# Side-chain preferences of a minibinder against an amino-acid acetyltransferase

Target, an amino-acid acetyltransferase from Pseudomonadota (possibly a single domain of it): MLGEIERRLEEQRAGRMLPFTVLDEEGVPAGMTTYMNIDAKSPRVEIGSTWYARRVQRTALNTQCKRLLLEHAFEVLGCIAVEFRTSSFNRASRQAIERIGAKPDGILRNHSRHSNGTLRDTCVYSILESEWPGVRVQLDAMLGKHAQ

Starting minibinder, 70 residues: SVYLLLNRPGYIEDMSIEQLEYIIKEAEKVIEEMEEDDSEEAQENLEEMKEFLEILKEVLKEKKEKEARQ

Modelled complex:
Amino acid sequence: MLGEIERRLEEQRAGRMLPFTVLDEEGVPAGMTTYMNIDAKSPRVEIGSTWYARRVQRTALNTQCKRLLLEHAFEVLGCIAVEFRTSSFNRASRQAIERIGAKPDGILRNHSRHSNGTLRDTCVYSILESEWPGVRVQLDAMLGKHAQ
Amino acid sequence: SVYLLLNRPGYIEDMSIEQLEYIIKEAEKVIEEMEEDDSEEAQENLEEMKEFLEILKEVLKEKKEKEARQ
Repeated sequence: MLGEIERRLEEQRAGRMLPFTVLDEEGVPAGMTTYMNIDAKSPRVEIGSTWYARRVQRTALNTQCKRLLLEHAFEVLGCIAVEFRTSSFNRASRQAIERIGAKPDGILRNHSRHSNGTLRDTCVYSILESEWPGVRVQLDAMLGKHAQ
Repeated sequence: SVYLLLNRPGYIEDMSIEQLEYIIKEAEKVIEEMEEDDSEEAQENLEEMKEFLEILKEVLKEKKEKEARQ
């Protein structure tokens, strides 16, 4: 617990991690999501450390947040790729990542440990800069927006 | 539109005292939900949300002190 907090604070100070609080349309805190593993030289980022309150889990809020973060990463920061990572055994998370158009880069076997000490394989997915225009259209369709 | 608020004092300082008081109250409710949520995601983010709450309170305190000096 304390070690993870200290690590996150060090990453923020180094500019490698930027945590966001998600506010709904009424300005109410509803969750958190993070740019992490920020590499300014590529450039590239990971979107992760995401949690949403139950009241928004059956809404479009997660899709809206991904739309905002991906647009900023590709169109403002000029990222060549955006990564998503999850445990190999987390089928719901893997399915959600694939649904927005991310494709697998690979599996890092014995990559880390879960908090309970068991070994963790990490699935790495990416959306590439060249894929972003199509992903943007898909995200807008999921949100009920028209392509103009 | 939903908003993504960076968890740093400088990005929060544009909020009014009334907005800060409201968001603080709502953040406290979210923290209670996270504390009851057994998932790794909730527990991994709990301290970050608590840090967000402390930043809000610090900015609010500074805004109130600045107004008291005027």

The site centres on an exposed target strand, L18 to L23, which pairs with a short strand near the binder's N-terminus. Beside it, target F20, V22, L61, C65, L68 and L69 form a hydrophobic patch. The binder's second helix crosses target V28, P29 and W51, and its third runs past target W51, M32 and I5.

All structures and binding effects here are computed by a model, and none is measured. Each design is made from the baseline, the best binder up to that point, and is compared with it.

## The N-terminal loop and the surroundings of target W51

The first design combines V2N, A42Y and N45T. Binder V2 rests against target L61 and Q64, while A42 and N45, in the third helix, touch target W51. This binder is predicted to be far looser than the baseline and is dropped. It cannot be placed reliably on the target, so its contacts are unknown. Lost hydrophobic packing at position 2 and crowding by the tyrosine are both plausible causes.

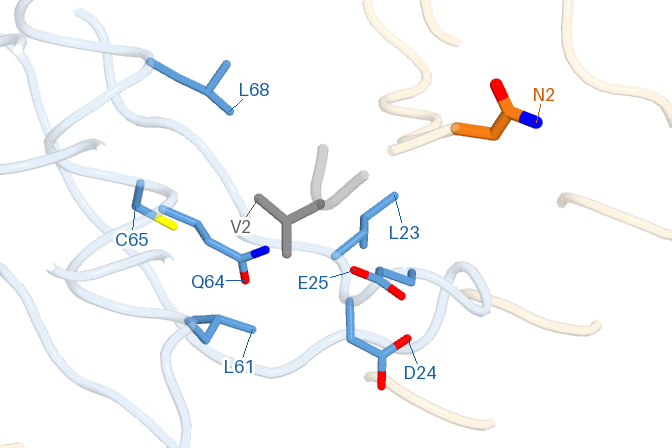
V2N laid onto the earlier pose near target L61, Q64, C65 and L68, with the old side chain gray, the new one orange and target residues blue. These views use one predicted model apiece and draw its polar contacts as dashes; the text follows the consensus of the predictions, so the two can differ.

The next design carries E33I and F52Y. Binder E33, in the second helix, touches target W51 and A53 and hydrogen-bonds to the backbone of target R54. Binder F52, in the third, lies on target T21. The modelled complex is far looser than with the baseline, and neither substitution is kept. The binding geometry is again uncertain. Isoleucine cannot make the glutamate's hydrogen bond, but the added tyrosine hydroxyl may also be costly.

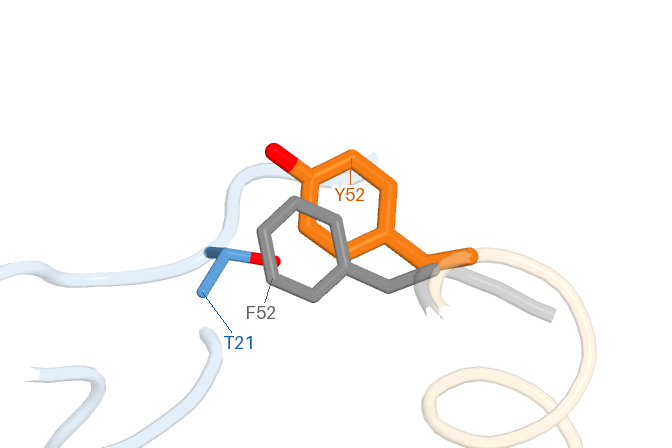
F52Y beside target T21, with the variant laid onto the earlier pose.

## The helices facing target M32 and V28

E48R reverses the charge of a third-helix residue that touches target P19 and M32. Relative to the baseline, E48R is expected to bind better, and it is carried forward. Arginine touches the same residues. Elsewhere, binder E33 gains a salt bridge to target R54, and binder N7 loses contacts with target P19 and the T21 backbone. The site may prefer a positive charge here, although the local contacts do not show why.

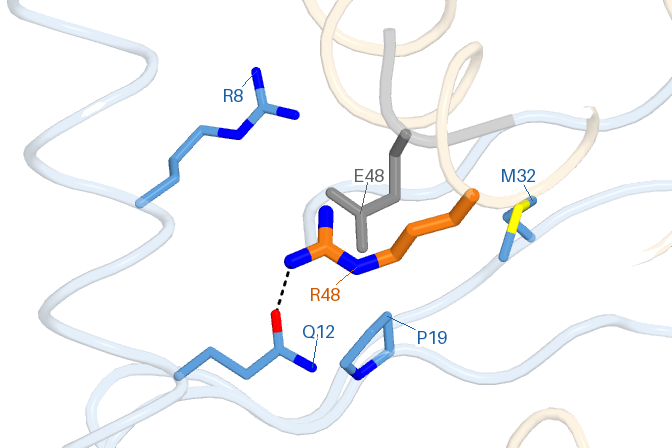
E48R among target R8, Q12, P19 and M32.

L5V and E26H come together. Binder L5 pairs with the backbone of target T21 and touches target L23, while binder E26, in the second helix, meets target V28. The binder is predicted to be tighter than the baseline and replaces it. V5 keeps the leucine's contacts, H26 touches both target V28 and P29, and binder N7 regains its backbone bond to target P19. Valine's preference for strands or the packing of the histidine ring could account for the gain.

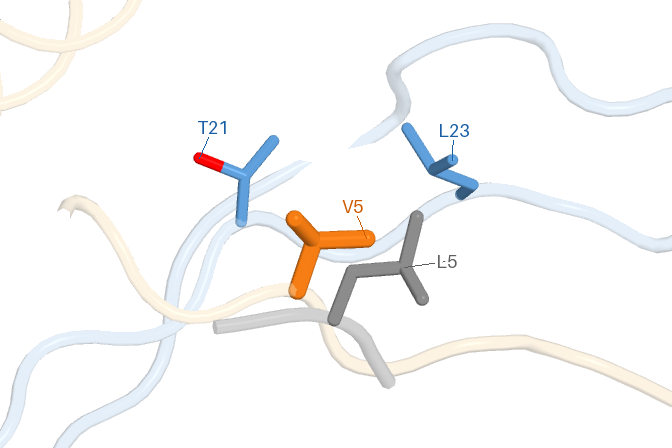
L5V next to target T21 and L23.

R48T shortens the binder arginine, which now lies on target M32 and hydrogen-bonds to target S49. The computed complex is looser than with the baseline, so arginine stays. Threonine touches target P19 and M32 but makes no bond to S49, which suggests that reach, charge or both matter here.

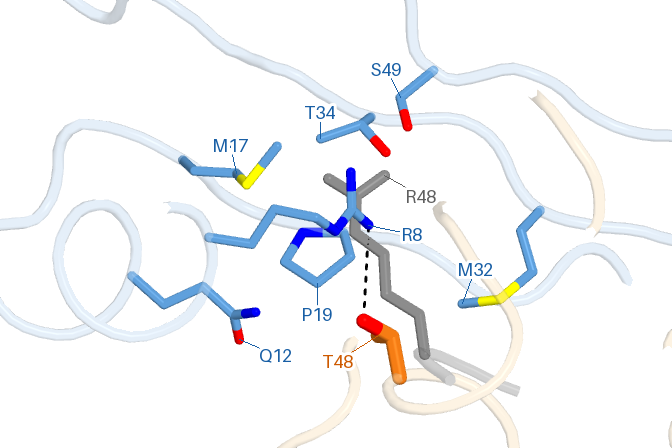
R48T with target P19, M32, T34 and S49.

Y22D replaces a second-helix ring that covers target G27 and V28. Relative to the baseline, it is predicted to bind worse and is discarded. Aspartate makes no lasting contact with the target. It probably lacks the surface to cover this loop, and its charge may be unwelcome near target D24, E25 and E26.

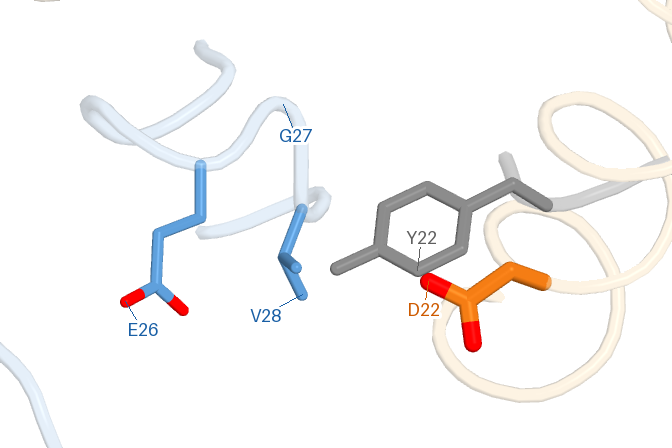
Y22D beside target E26, G27 and V28.

## The paired strands and their flanks

L4Q and L6V both alter the binder strand. L4 sits among target F20, V22, L68 and L69, and L6 touches target L18 and F20. The modelled binder is far looser than the baseline and is dropped. Its strand slips by one residue, so that Q4 pairs with target L23 and V6 with target T21, and binder V2 leaves target L61 and Q64. A likely cause is the cost of burying a polar glutamine in the hydrophobic patch, though L6V may contribute.

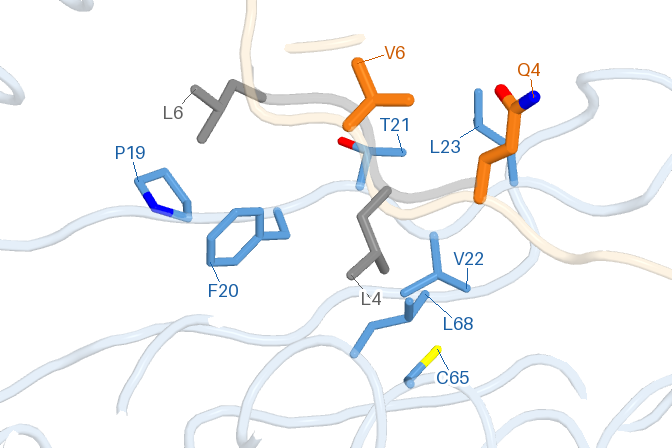
L4Q and L6V along target P19 to L23, with target C65 and L68.

The following design pairs V2E with E41H. Binder V2 contacts target L61 and Q64, and E41, in the third helix, contacts target W51. The complex is predicted to be looser than with the baseline, which is retained. E2 has no stable partner, binder Y3 takes over target L61 and Q64, and H41 lies against target S49 and T50. A charge at position 2 probably suits this largely nonpolar surface poorly, but the two effects are not separated.

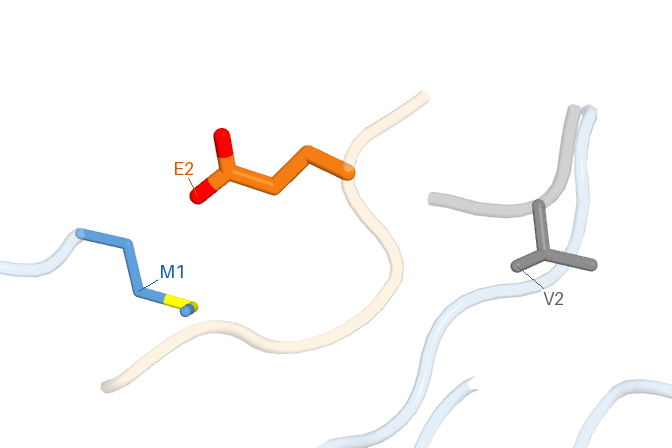
V2E with target M1, the old binder laid onto the new pose.

Y22K and R48W replace the binder tyrosine on target G27 and V28 and the arginine that engages target M32 and S49. Relative to the baseline, the pair is expected to bind worse and is not kept. K22 hydrogen-bonds to the backbone of target E26 but loses the ring's packing. W48 spreads over target R8, L9, Q12, P19 and M32 without bonding to S49. Broader contact apparently does not make up for what is lost.

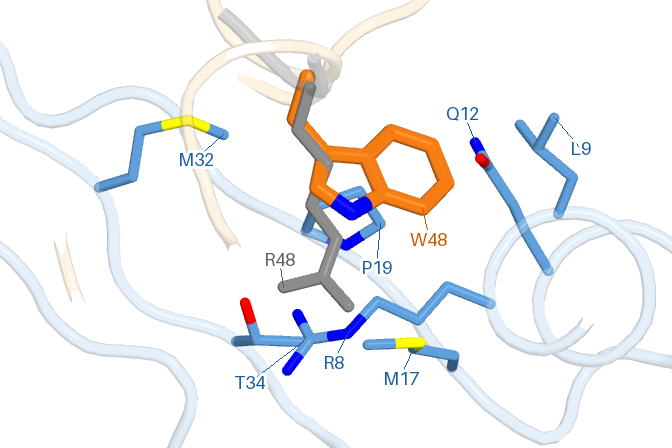
R48W among target R8, L9, Q12, P19 and M32.

V2I, Y3E and L6P change the binder's N-terminal segment. V2 touches target L61 and Q64, Y3 pairs with and leans on target L23, and L6 meets target L18 and F20. The binder is computed to be far tighter than the baseline, and all three substitutions are carried forward. I2 keeps the valine's partners and adds target D24, C65 and L68. E3 preserves the contacts with target L23, and P6 rests on target F20. Fuller coverage of the hydrophobic patch by isoleucine is a plausible reason, although no design isolates it.

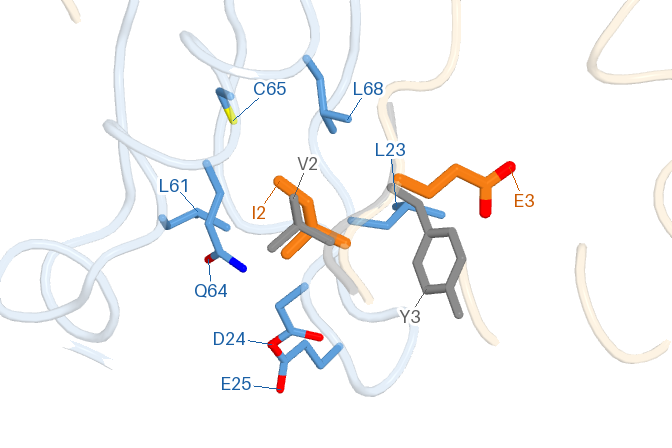
V2I and Y3E near target L23, D24, L61, Q64, C65 and L68.

R48K, E54P and E62D all fall in the third helix. Binder R48 touches target P19 and M32 and bonds to target S49, whereas neither glutamate has a persistent target contact. The predicted complex is about as tight as with the baseline, which stays in place. K48 retains the arginine's partners, touches target M17 and bonds to target T34, while binder F52 loses target T21. Lysine seems able to stand in for arginine, though a helix-straining proline could mask a gain.

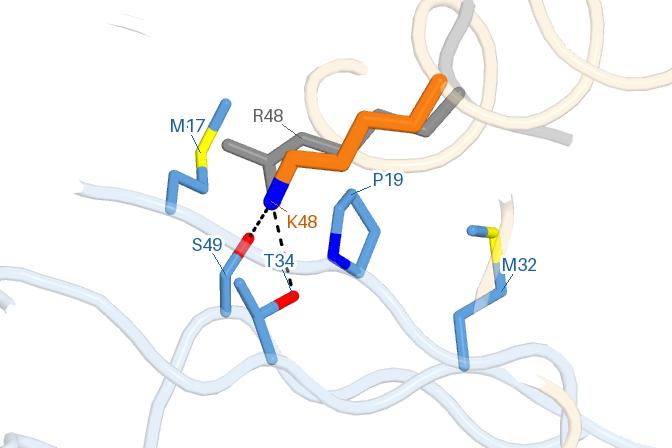
R48K with target M17, P19, M32, T34 and S49.

P6W puts a large ring in place of the binder proline on target F20. Relative to the baseline, it is predicted to bind worse, so proline remains. Tryptophan reaches target L18 as well as F20, but binder L4 loses contact with target C65. The extra bulk may disturb the seating of the strand.

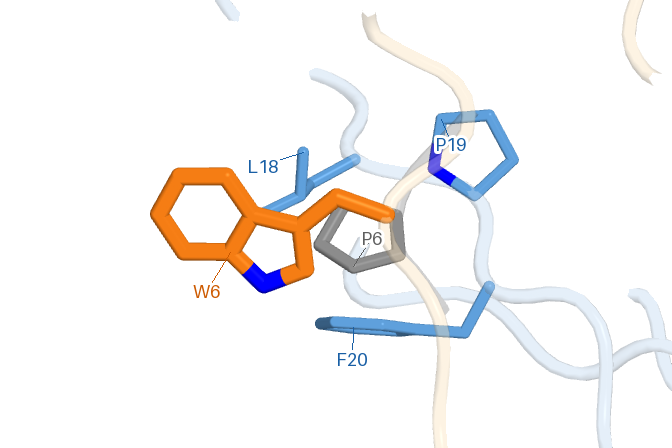
P6W beside target L18, P19 and F20.

## The helical faces and the hydrophobic patch

I23V trims a second-helix residue that touches target P29. The modelled binder is on par with the baseline, and the substitution is not adopted. Valine still reaches target P29, so isoleucine's extra carbon appears to add little.

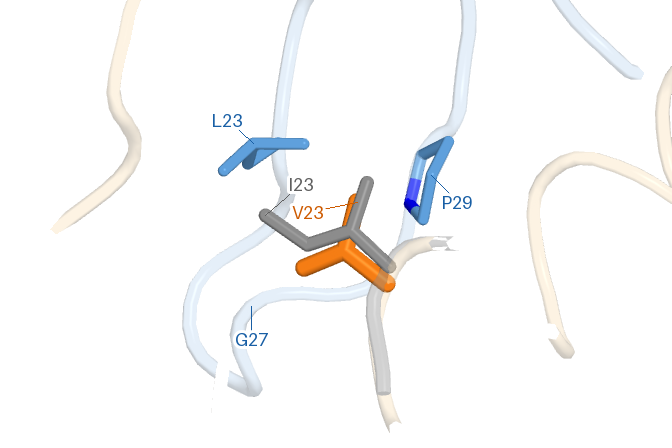
I23V near target L23, G27 and P29.

D38G, in the loop between the second and third helices, is combined with E58V, in the third. Neither original residue holds a contact with the target. The complex is expected to be about the same as with the baseline, which is unchanged. The new residues also stay free of the target, which probably explains the tolerance.

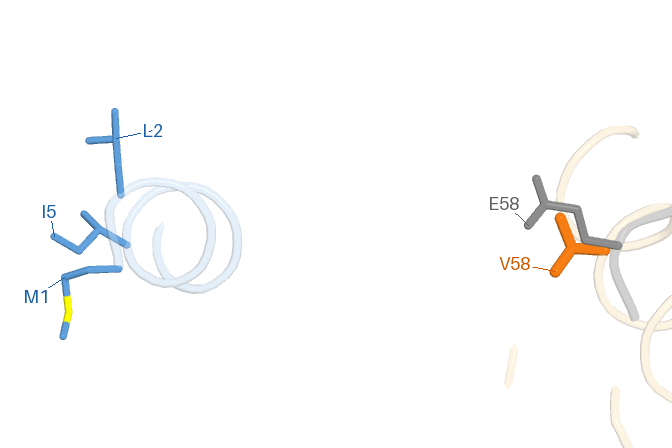
E58V with target M1, L2 and I5.

L4V and E33L affect separate regions. Binder L4 nestles among target F20, V22, C65, L68 and L69, while binder E33 touches target W51 and A53 and bonds to the R54 backbone. Relative to the baseline, this design is predicted to bind far worse and is dropped. V4 reaches only target F20, and L33 loses its hold on the target. An underfilled patch and a missing hydrogen bond may both contribute.

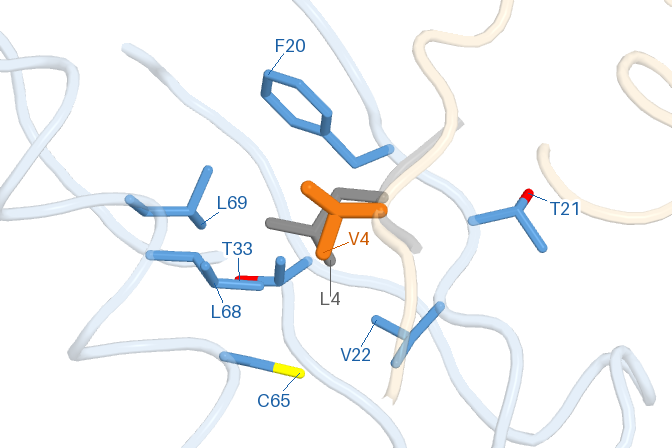
L4V facing target F20, V22, C65, L68 and L69.

## The target's N-terminal helix and the interface rim

N7L, Q19R and E51D are made together. Binder N7, just after the strand, touches and pairs with target P19 and hydrogen-bonds to target T21. Q19 and E51, in the second and third helices, have no regular target partner. The binder is predicted to be tighter than the baseline and replaces it. L7 keeps the contacts with target P19 and adds target L9, while R19 only grazes target L23. D51 touches target I5, and both D51 and binder E47 form salt bridges with target R8. Closer engagement of the target's N-terminal helix is the likely benefit, though it cannot be assigned to one substitution.

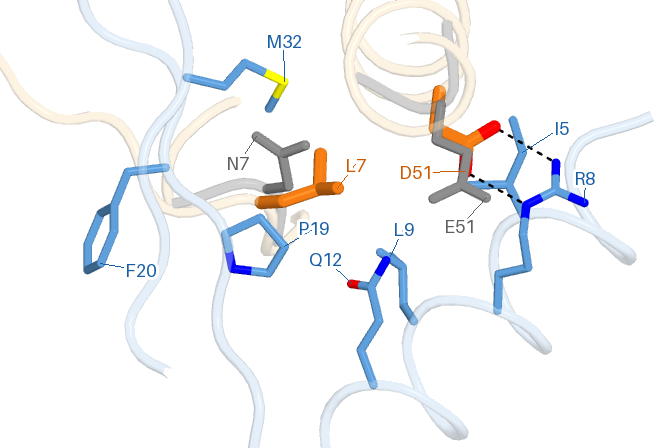
N7L and E51D with target I5, R8, L9 and P19.

D37E lengthens a binder loop residue that hydrogen-bonds to target W51. The computed complex is essentially no different from the baseline, so aspartate stays. Glutamate makes the same bond, suggesting that the loop accommodates either length.

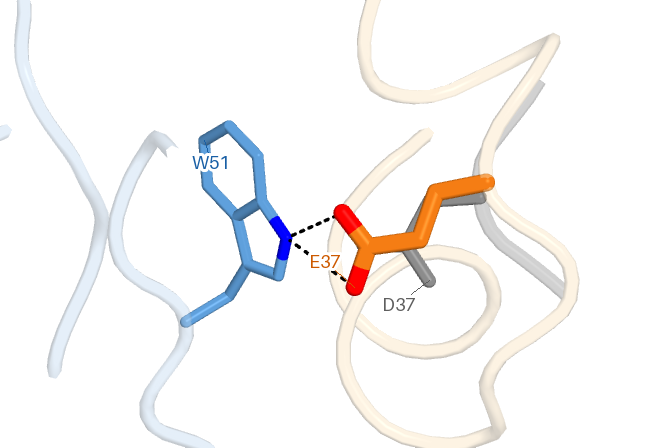
D37E beside target W51.

Another design combines H26M, M49V and E58L. Binder H26 covers target V28 and P29. In the third helix, M49 touches target T21 and M32, and E58 now touches target L2. Relative to the baseline, the design is expected to bind far worse and is discarded. M26 keeps only target P29, V49 keeps only target M32, and L58 moves to target I5. Binder Y22 also loses its contacts with target E26 and G27. Thinner packing at positions 26 and 49 is a plausible cause, but the individual effects are unresolved.

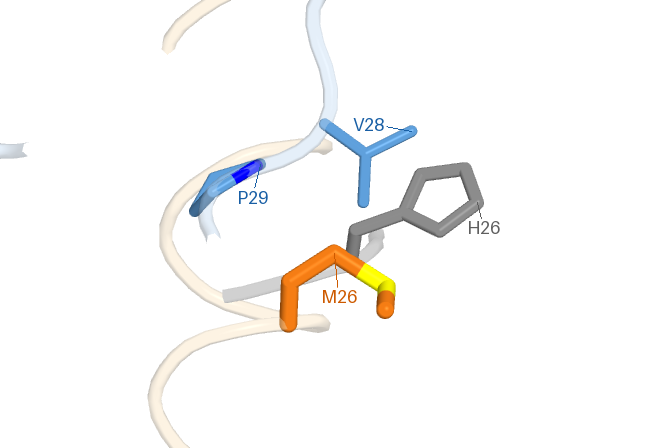
H26M next to target V28 and P29.

## The interface as a whole

The best design overall has this sequence: SIELVPLRPGYIEDMSIERLEYIIKHAEKVIEEMEEDDSEEAQENLERMKDFLEILKEVLKEKKEKEARQ

It carries V2I, Y3E, L5V, L6P, N7L, Q19R, E26H, E48R and E51D. It is predicted to bind far better than the starting binder, and its interface is modelled with confidence.

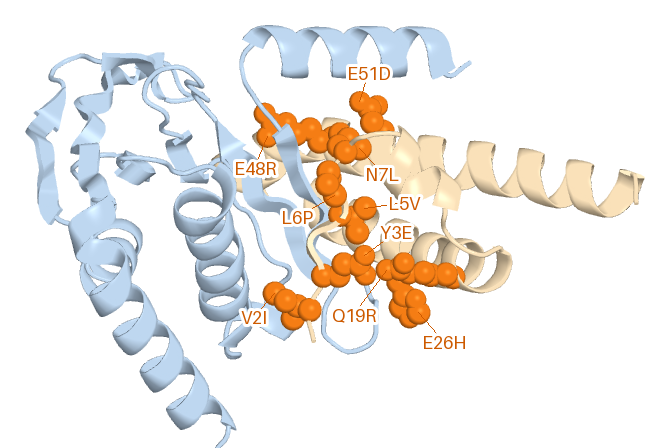
The whole final complex, with the target pale blue, the binder pale orange and side chains that differ from the start as orange spheres.

The predictions favor a binder strand that pairs with target P19, T21 and L23 and fills the adjoining hydrophobic patch, with isoleucine at binder position 2 and leucine at 4. Compact residues at 5 and 6 and leucine at 7 accompany the gains. On the binder helices, the predictions favor tyrosine at 22 and histidine at 26 over target G27 to P29, glutamate at 33 beside target W51, and methionine at 49 on target T21 and M32. Position 48 does best with a long, positive side chain that reaches target S49, and acidic residues at 47 and 51 complement target R8. Conservative changes at 23 and 37 are tolerated.

Single substitutions argue against aspartate at binder position 22, threonine or glutamate at 48, and tryptophan at 6. With less certainty, because they occur only in combinations, the predictions also disfavor polar residues at 2 and 4, shorter side chains at 4 and 49, methionine at 26, and nonpolar replacements at 33.